The target is a DUF3841 domain-containing protein from Pseudomonadota, and the sequence used here may represent a single domain of it. Its binding site is formed mostly by helices and loops, and includes an aromatic patch, a basic loop and an acidic helix.

Target sequence: MLIKLWTVRPATDYDILQKQGIYTADDCYVMPERMKAYQWMSLRLAEKMPAPAGVRFPLWAWYHAHGSQQPKPDLRKRGHLEKGEKGVRIEFMIPESDVLLSSFDGWHAVLNDHFFSLNDEEYEYHESLQDKLSPTELQQAKEESWLKIFDLNLLPDPSIYEIQAVFWQFDLASVVKVDFFTAR

Starting minibinder, 66 residues: MKYVTDEKGKKLAVEVVAEIDGKTYRFYAPPDSTEKQVNRAARLFFRRQKKKYRRERRRRGGRSRR

Here is the predicted structure of the unmutated complex.
């Protein structure tokens, strides 16, 4: 089964896709200070679909950029790229088996090395563990909480909740539509 | 908010900085996040960070009195 995704990138990345016919992640997309988070996500994707040879980190795209009612990234919004930068929104189809979906908000917990808490009550519970568990036990509990980012049934309001996708590669043949823009 | 870039100027992340009682706290968002998405996520993160800081202060204050 194919699903539709959107990725917003510098226009030069589309030039690469056109020349190579396939696009894989570049290490420059990984902030060194948060390498552990990207390694963690790579392991989660690898459990579903092994990485191609030589590929260390996944690509990212939107499944629901602005919630289920507005899944496509709105190019009029600020922040996609640096203001004035030439960009592209690539709409493409990919097998669901090649993709790992996750909560965008949940990813922020992983990226910032914090417990993922669904609400304030769960946040208070996680905070209470700081006094009860060893550092090793706390890290285990934290990483257990991160697994919930993949359970999309936990989303409080799917009409506004962002869902991101990670995958190893996509090819030019998968592209449905390309929209060029200048970043606001 | 501030973009974190590599040596070629490519955006790697969005950084939001907040100060709580003179201490600096940093929040990072993915590079393709919109400003609205970053602001919403950072607001929640720093609200929780402030709660955590206040609890830690109460514990240290209580211990120093005992």
């Amino acid at each position: 089964m194919l699903i539709k995704l959107w990725t917003v990138r510098p226009a030069t990345d589309y030039d690469i896709l056109q020349k190579q016919g396939i696009y894989t992640a570049d290490d420059c997309y990984v902030m060194p200070e948060r390498m552990k988070a990207y390694q963690w996500m790579s392991l989660r994707l690898a459990e579903k679909m092994p990485a191609p040879a030589g590929v260390r980190f996944p690509l990212w795209a939107w499944y629901h950029a602005h919630g289920s009612q507005q899944p496509k990234p709105d190019l009029r919004k600020r922040g996609h790229l640096e203001k004035g930068e030439k960009g592209v929104r690539i709409e493409f189809m990919i097998p669901e088996s090649d993709v790992l979906l996750s909560s965008f908000d949940g990813w922020h917990a992983v990226l910032n090395d914090h417990f993922f808490s669904l609400n304030d009550e769960e946040y208070e519970y996680h905070e209470s563990l700081q006094d009860k568990l060893s550092p090793t036990e706390l890290q285990q509990a934290k990483e257990e909480s991160w697994l919930k980012i993949f359970d999309l049934n936990l989303l409080p309001d799917p009409s506004i909740y962002e869902i991101q996708a990670v995958f190893w590669q996509f090819d030019l043949a998968s592209v449905v539509k390309v929209d060029f823009f200048t970043a606001r | 908010m501030k973009y974190v870039t590599d040596e070629k100027g490519k955006k790697l992340a969005v950084e939001v900085v907040a100060e709580i009682d003179g201490k600096t706290y940093r929040f990072y968002a993915p590079p393709d996040s919109t400003e609205k998405q970053v602001n919403r996520a950072a607001r929640l993160f720093f609200r929780r960070q402030k709660k955590k800081y206040r609890r830690e202060r109460r514990r240290r204050g209580g211990r120093s009195r005992r």

No laboratory measurement is involved: every structure is predicted, and every effect is judged by computation.

In the starting model, the binder's third strand and the loop after it cover target residues Phe104, Trp107, His108, Leu111 and Asn112. The binder's helix begins beside the target's Lys77 and Arg78, then presents basic side chains to the acidic stretch from Asp120 to Asp131. Each mutant is made from the current lead, the best binder so far, which is initially the starting design.

The first mutant combines A29E, A41L and R48L. In the current lead, Ala29 grazes target His108 and Leu111, Ala41 rests on His108, and Arg48 pairs with target Asp120 while contacting Tyr123. Computed binding goes down sharply. The mutant cannot be placed reliably on the target; crowding near His108 is plausible, but no single change can be blamed.

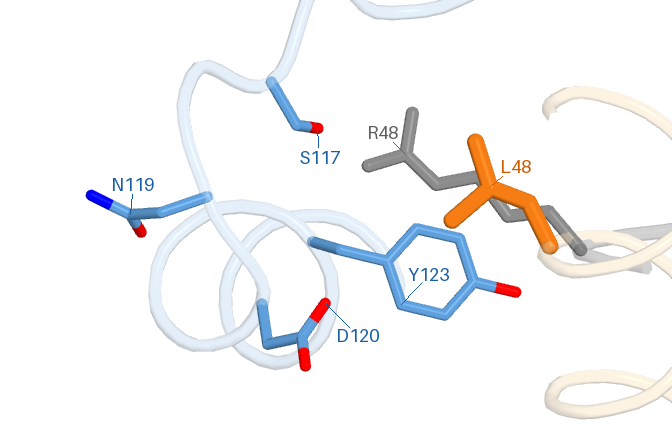
R48L, with the old side chain in gray, the new one in orange, and target Ser117, Asn119, Asp120 and Tyr123 in blue. These views use one predicted model apiece and draw its polar contacts as dashes; some don't hold up in repeat predictions, and the text doesn't count them.

A41L next appears with E35L and R59E. Besides the contact of Ala41 with target His108, this involves Glu35, which lies against target Arg78 and shares a backbone hydrogen bond with it, and Arg59, which pairs with target Asp131. The modelled interaction gets weaker. Leu35 keeps its hold on Arg78 and Leu41 also reaches target Phe104 and Asp105, but Glu59 finds no stable partner, and binder Lys11 and Gln37 lose hydrogen bonds. Either the charge reversal or the added bulk could be responsible.

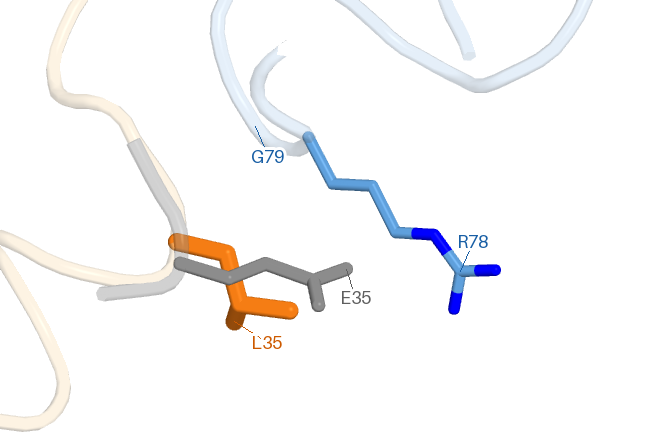
E35L beside target Arg78 and Gly79.

F27V alters only the binder's Phe27, whose ring lies against target His108 and Asn112. This mutant comes out far behind in the prediction, with no dependable bound arrangement. A short, branched valine probably cannot cover the surface that the ring does.

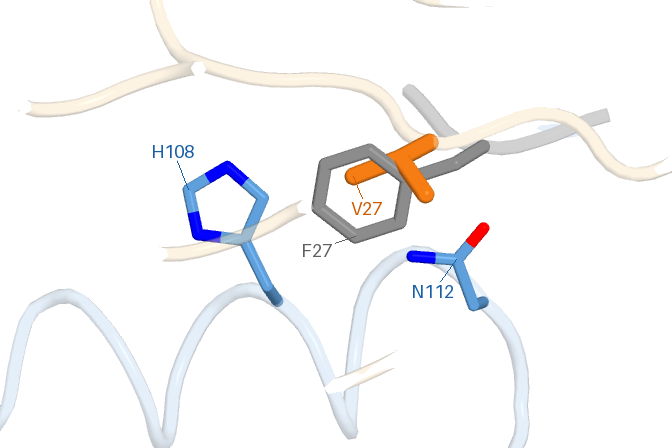
F27V with target His108 and Asn112.

F27S puts a small polar residue in place of the same ring. Computed binding again falls steeply, and the binder's placement is uncertain. Since valine and serine fare alike despite their different polarity, the likely problem is lost reach toward the target's His108.

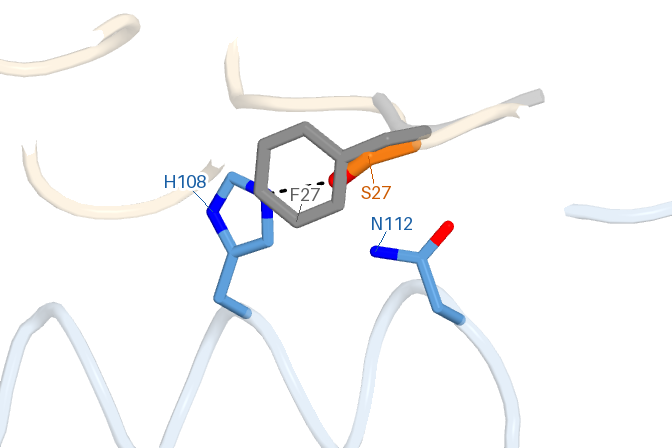
F27S with target His108 and Asn112.

Another mutant joins F27V to L12K and P31A. Binder Leu12 skims the target loop from Cys28 to Met31, as well as Tyr38, and Pro31 makes marginal contact with target Gly79 and His80. The result is far inferior by the score and yields no trustworthy complex. Because F27V alone does as much, little can be learned about its companions.

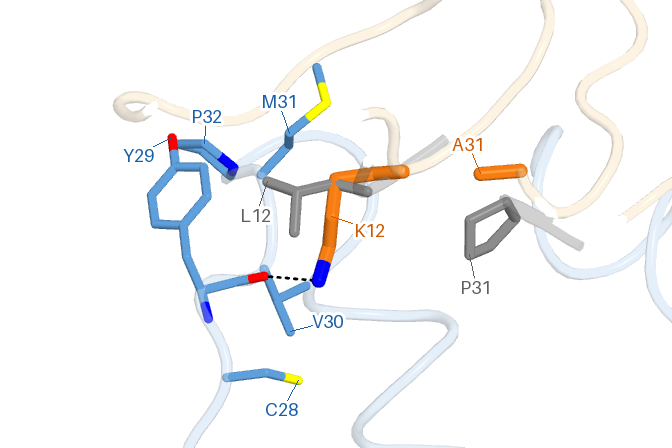
L12K and P31A, with the target segment from Cys28 to Pro32.

T34W replaces the loop threonine just before the binder's helix, which leans on target Lys77. The modelled interaction becomes much weaker, and no clear binding mode emerges. There is probably too little room for an indole where the binder approaches this target loop.

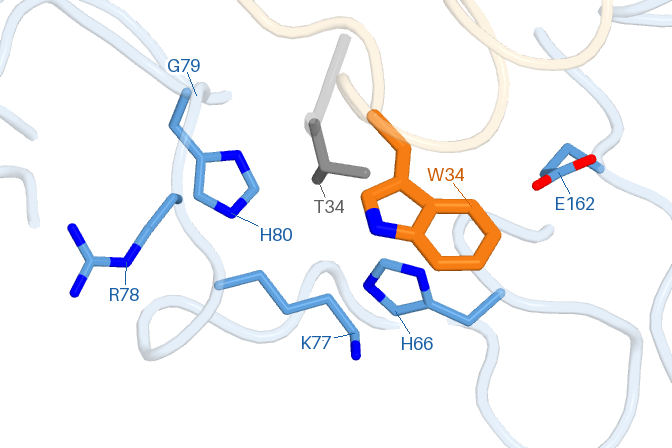
T34W laid onto the current lead's pose, among target His66, Lys77 to His80, and Glu162.

Q49K changes a helix glutamine that only brushes target His114. Computed binding goes up, and this mutant becomes the current lead. Lys49 makes only light contact with target His114 and Tyr123, so the contacts do not explain the gain. Extra positive charge may suit the acidic surface nearby.

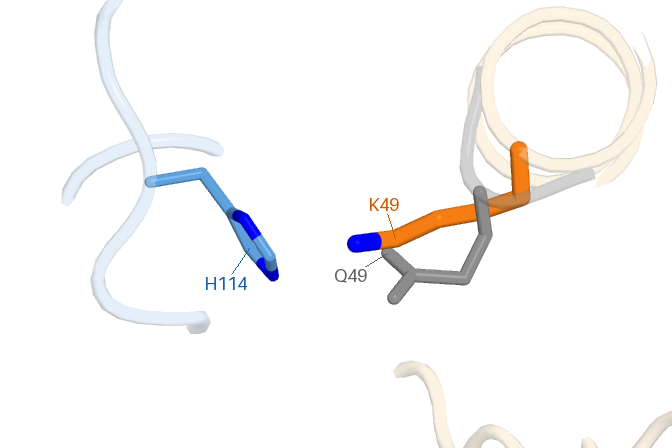
Q49K next to target His114.

On this background, S33T, R40S and F45Y are made together. Ser33 lies at the fringe of target Gly79, His80 and Phe104, Arg40 forms salt bridges with target Asp105 and Glu162, and Phe45 sits against target His114. The mutant falls far behind in the prediction. Thr33 settles on Phe104 and Tyr45 still meets His114, but Ser40 has no lasting contact. Loss of the arginine's salt bridges is the likeliest cause, although R40S is not tested alone.

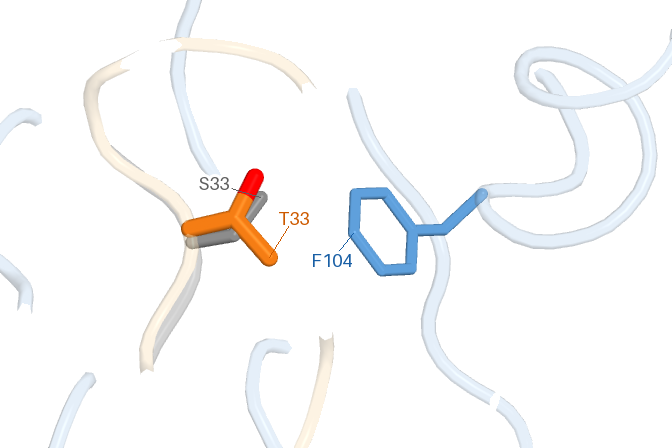
S33T beside target Phe104.

E35T replaces the glutamate that rests on target Arg78 and is hydrogen bonded to it through the backbone. Computed binding is essentially unchanged, and the change is not kept. Thr35 preserves both interactions, suggesting that main-chain position matters more here than negative charge.

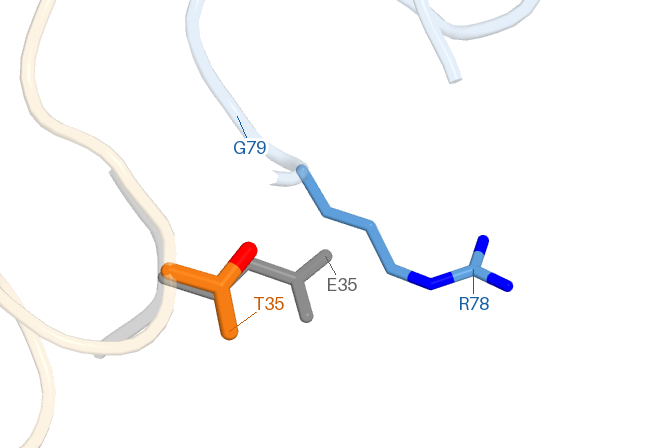
E35T with target Arg78 and Gly79.

The next mutant carries Y3L, K11G and K51M. Tyr3 contacts target Glu82, Lys11 donates a hydrogen bond to the backbone of target Gly79, and Lys51 is only loosely associated with target Asp120 and Glu124. The modelled interaction weakens greatly, leaving no reliable structure to inspect. Lost contacts or a glycine-loosened loop could contribute, but the effects cannot be separated.

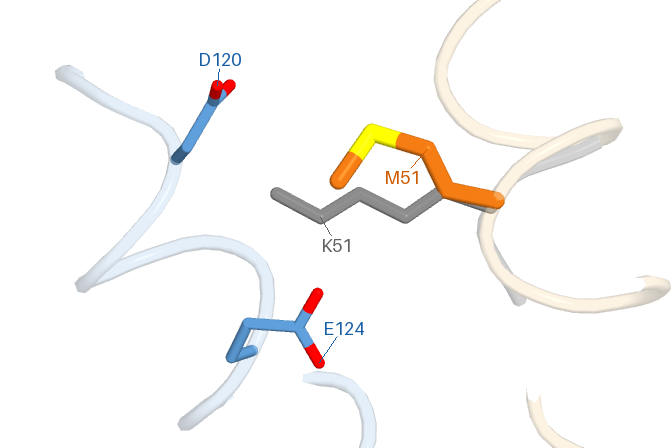
K51M near target Asp120 and Glu124.

T34I, F45Y and K52E alter residues that meet target Lys77, His114 and Glu127 respectively, with Lys52 forming a salt bridge. This combination is greatly inferior by the score, and its position on the target is unresolved. Glu52 would be expected to repel Glu127, while isoleucine may fit poorly at binder position 34. Tyr45 has now appeared in two poor mutants and cannot be cleared either.

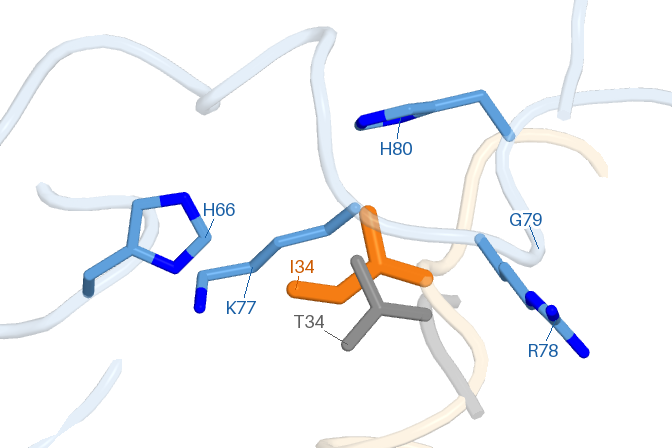
T34I among target His66 and Lys77 to His80.

A29S adds a hydroxyl to the strand alanine that lightly touches target His108 and Leu111. The modelled interaction gets stronger, so the current lead now carries both Q49K and A29S. Ser29 forms a hydrogen bond with His108, and binder Pro30 also closes against that ring. Serine seems to offer the histidine a polar partner while adding very little volume.

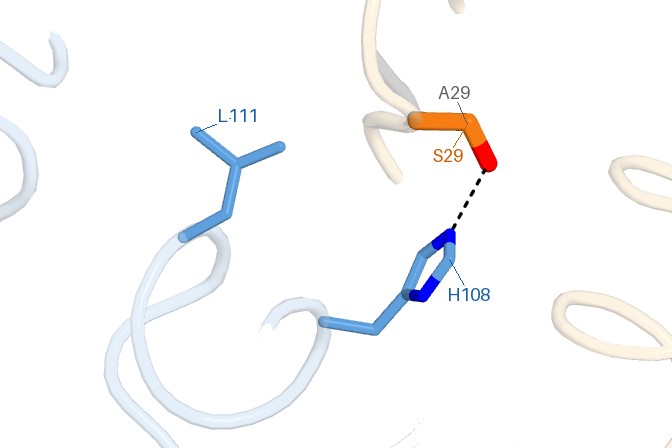
A29S with target His108 and Leu111.

P31S replaces the loop proline at the edge of target Gly79 and His80. The mutant comes out level in the prediction and is set aside. Serine makes the same faint contacts, so the rigidity of proline appears unnecessary here.

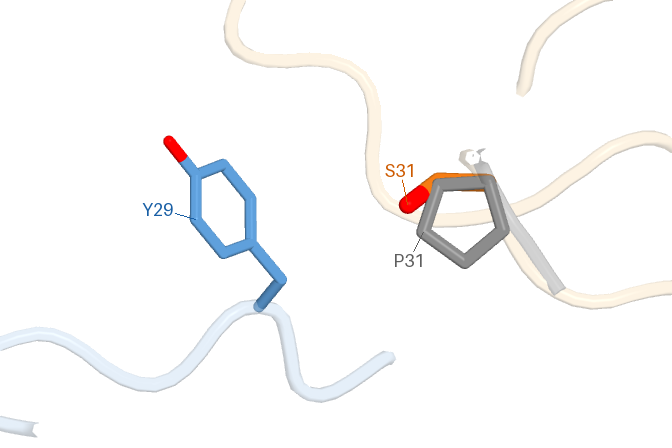
P31S shown with target Tyr29.

L12Y, S33A and R48K follow together. In the current lead, Leu12 rests on target Tyr29 and Met31, and Ser33 grazes target Gly79, His80 and Phe104. Arg48 engages the target through the Asn119 backbone, a salt bridge to Asp120 and the ring of Tyr123. Computed binding goes down. Ala33 gains packing against Phe104, but Tyr12 retains only Met31, Lys48 retains only Tyr123, and binder Arg47 loses its bridge to Asp120. The cost may arise in the strand, the helix or both.

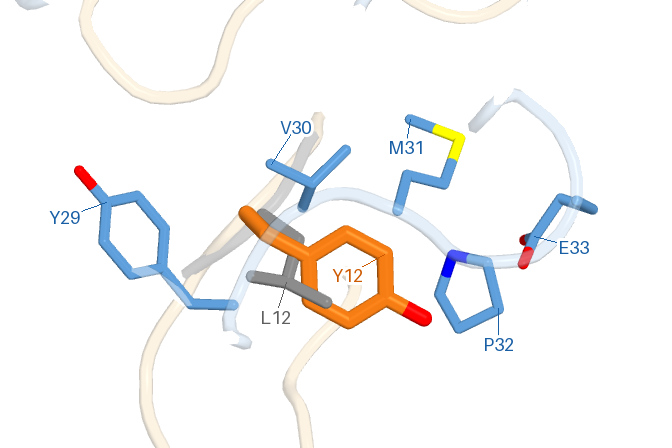
L12Y alongside the target segment from Tyr29 to Glu33.

R48V changes that arginine alone, with its links to target Asn119, Asp120 and Tyr123. The mutant is neither superior nor inferior by the score, and the current lead stands. Val48 packs against Tyr123 and hydrogen bonds to it through the backbone, while binder Lys11 shifts to pair with target Glu82. The arginine's polar contacts therefore seem dispensable, or are offset by adjustments elsewhere.

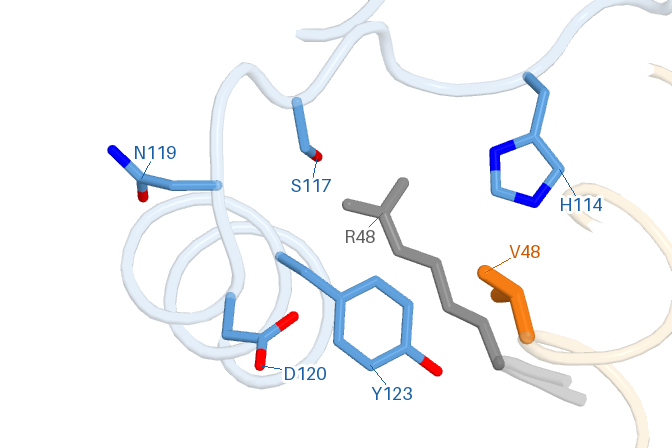
R48V with target His114, Ser117, Asn119, Asp120 and Tyr123.

D32L makes a hydrophobic residue of a loop aspartate that scarcely reaches target Trp62, Gly79 and His80. Computed binding holds about steady, and the change is not carried forward. Leu32 nestles against target Trp60, Trp62 and Phe104, but binder Tyr28 loses target Arg34 and binder Arg47 loses its bridge to target Asp120. The gains and losses may cancel.

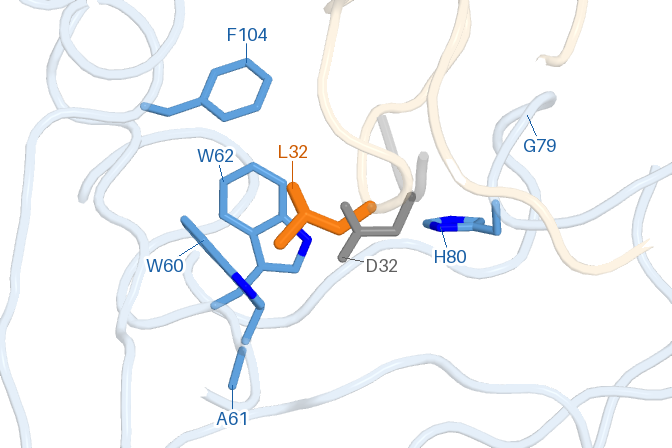
D32L among target Trp60, Ala61, Trp62, Gly79, His80 and Phe104.

K10R, F27M and K52R are then combined. Lys10 lies on target Tyr29, Phe27 covers target His108 and Asn112, and Lys52 both touches and pairs with target Glu127. This mutant comes out ahead in the prediction and becomes the current lead. Arg10 forms a salt bridge with target Asp26, Met27 stays on His108, and Arg52 keeps the bridge to Glu127. Binder Asp6 and Phe45 take up contact with target Tyr29 and Asn112 respectively. Methionine presumably has the reach that valine and serine lack, and the new salt bridge may help, but the gain belongs to the three changes as a set.

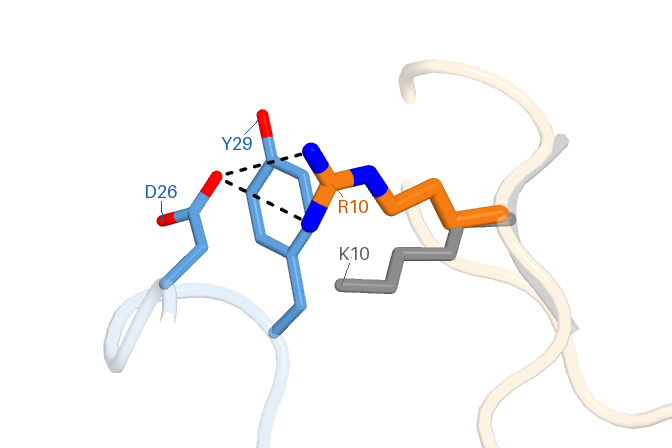
K10R with target Asp26 and Tyr29.

This mutant is the best design overall. It carries K10R, F27M, A29S, Q49K and K52R, its interface is predicted with confidence, and its computed binding is far above that of the starting design.

Final sequence: MKYVTDEKGRKLAVEVVAEIDGKTYRMYSPPDSTEKQVNRAARLFFRRKKKRYRRERRRRGGRSRR

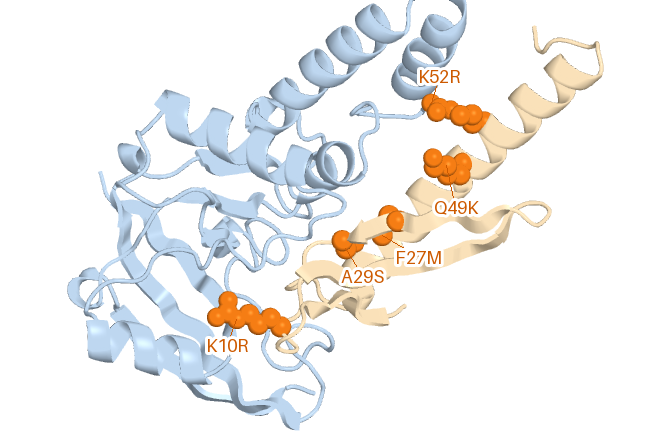
The whole final complex, with the target in pale blue, the binder in pale orange and the side chains that differ from the start as orange spheres.

The predictions favor a binder that fits closely around the target's His108, with a long or aromatic hydrophobic side chain at position 27 and a small hydrogen-bonding serine at position 29. Binder Tyr28, Pro30 and Gln37 cover the neighboring surface, although they are never varied. Beside the target's basic loop, threonine is the best residue tried at binder position 34, while position 35 appears to work mainly through its backbone.

Toward the target's acidic residues, the predictions favor positive charge. Binder Arg40 pairs with Asp105 and Glu162, Arg10 with Asp26, and the basic residues at 47, 51, 52, 55 and 59 with the acidic helix, though their individual contributions are not isolated. Lysine at 49 improves computed binding on its own, whereas positions 31, 32, 35 and 48 each accept a substitution without benefit. The clearest things to avoid are a short side chain at 27 and a bulky one at 34. On the weaker evidence of combined changes, so are glutamate at 29, loss of the arginine at 40, and acidic residues facing the target's Glu127 and Asp131.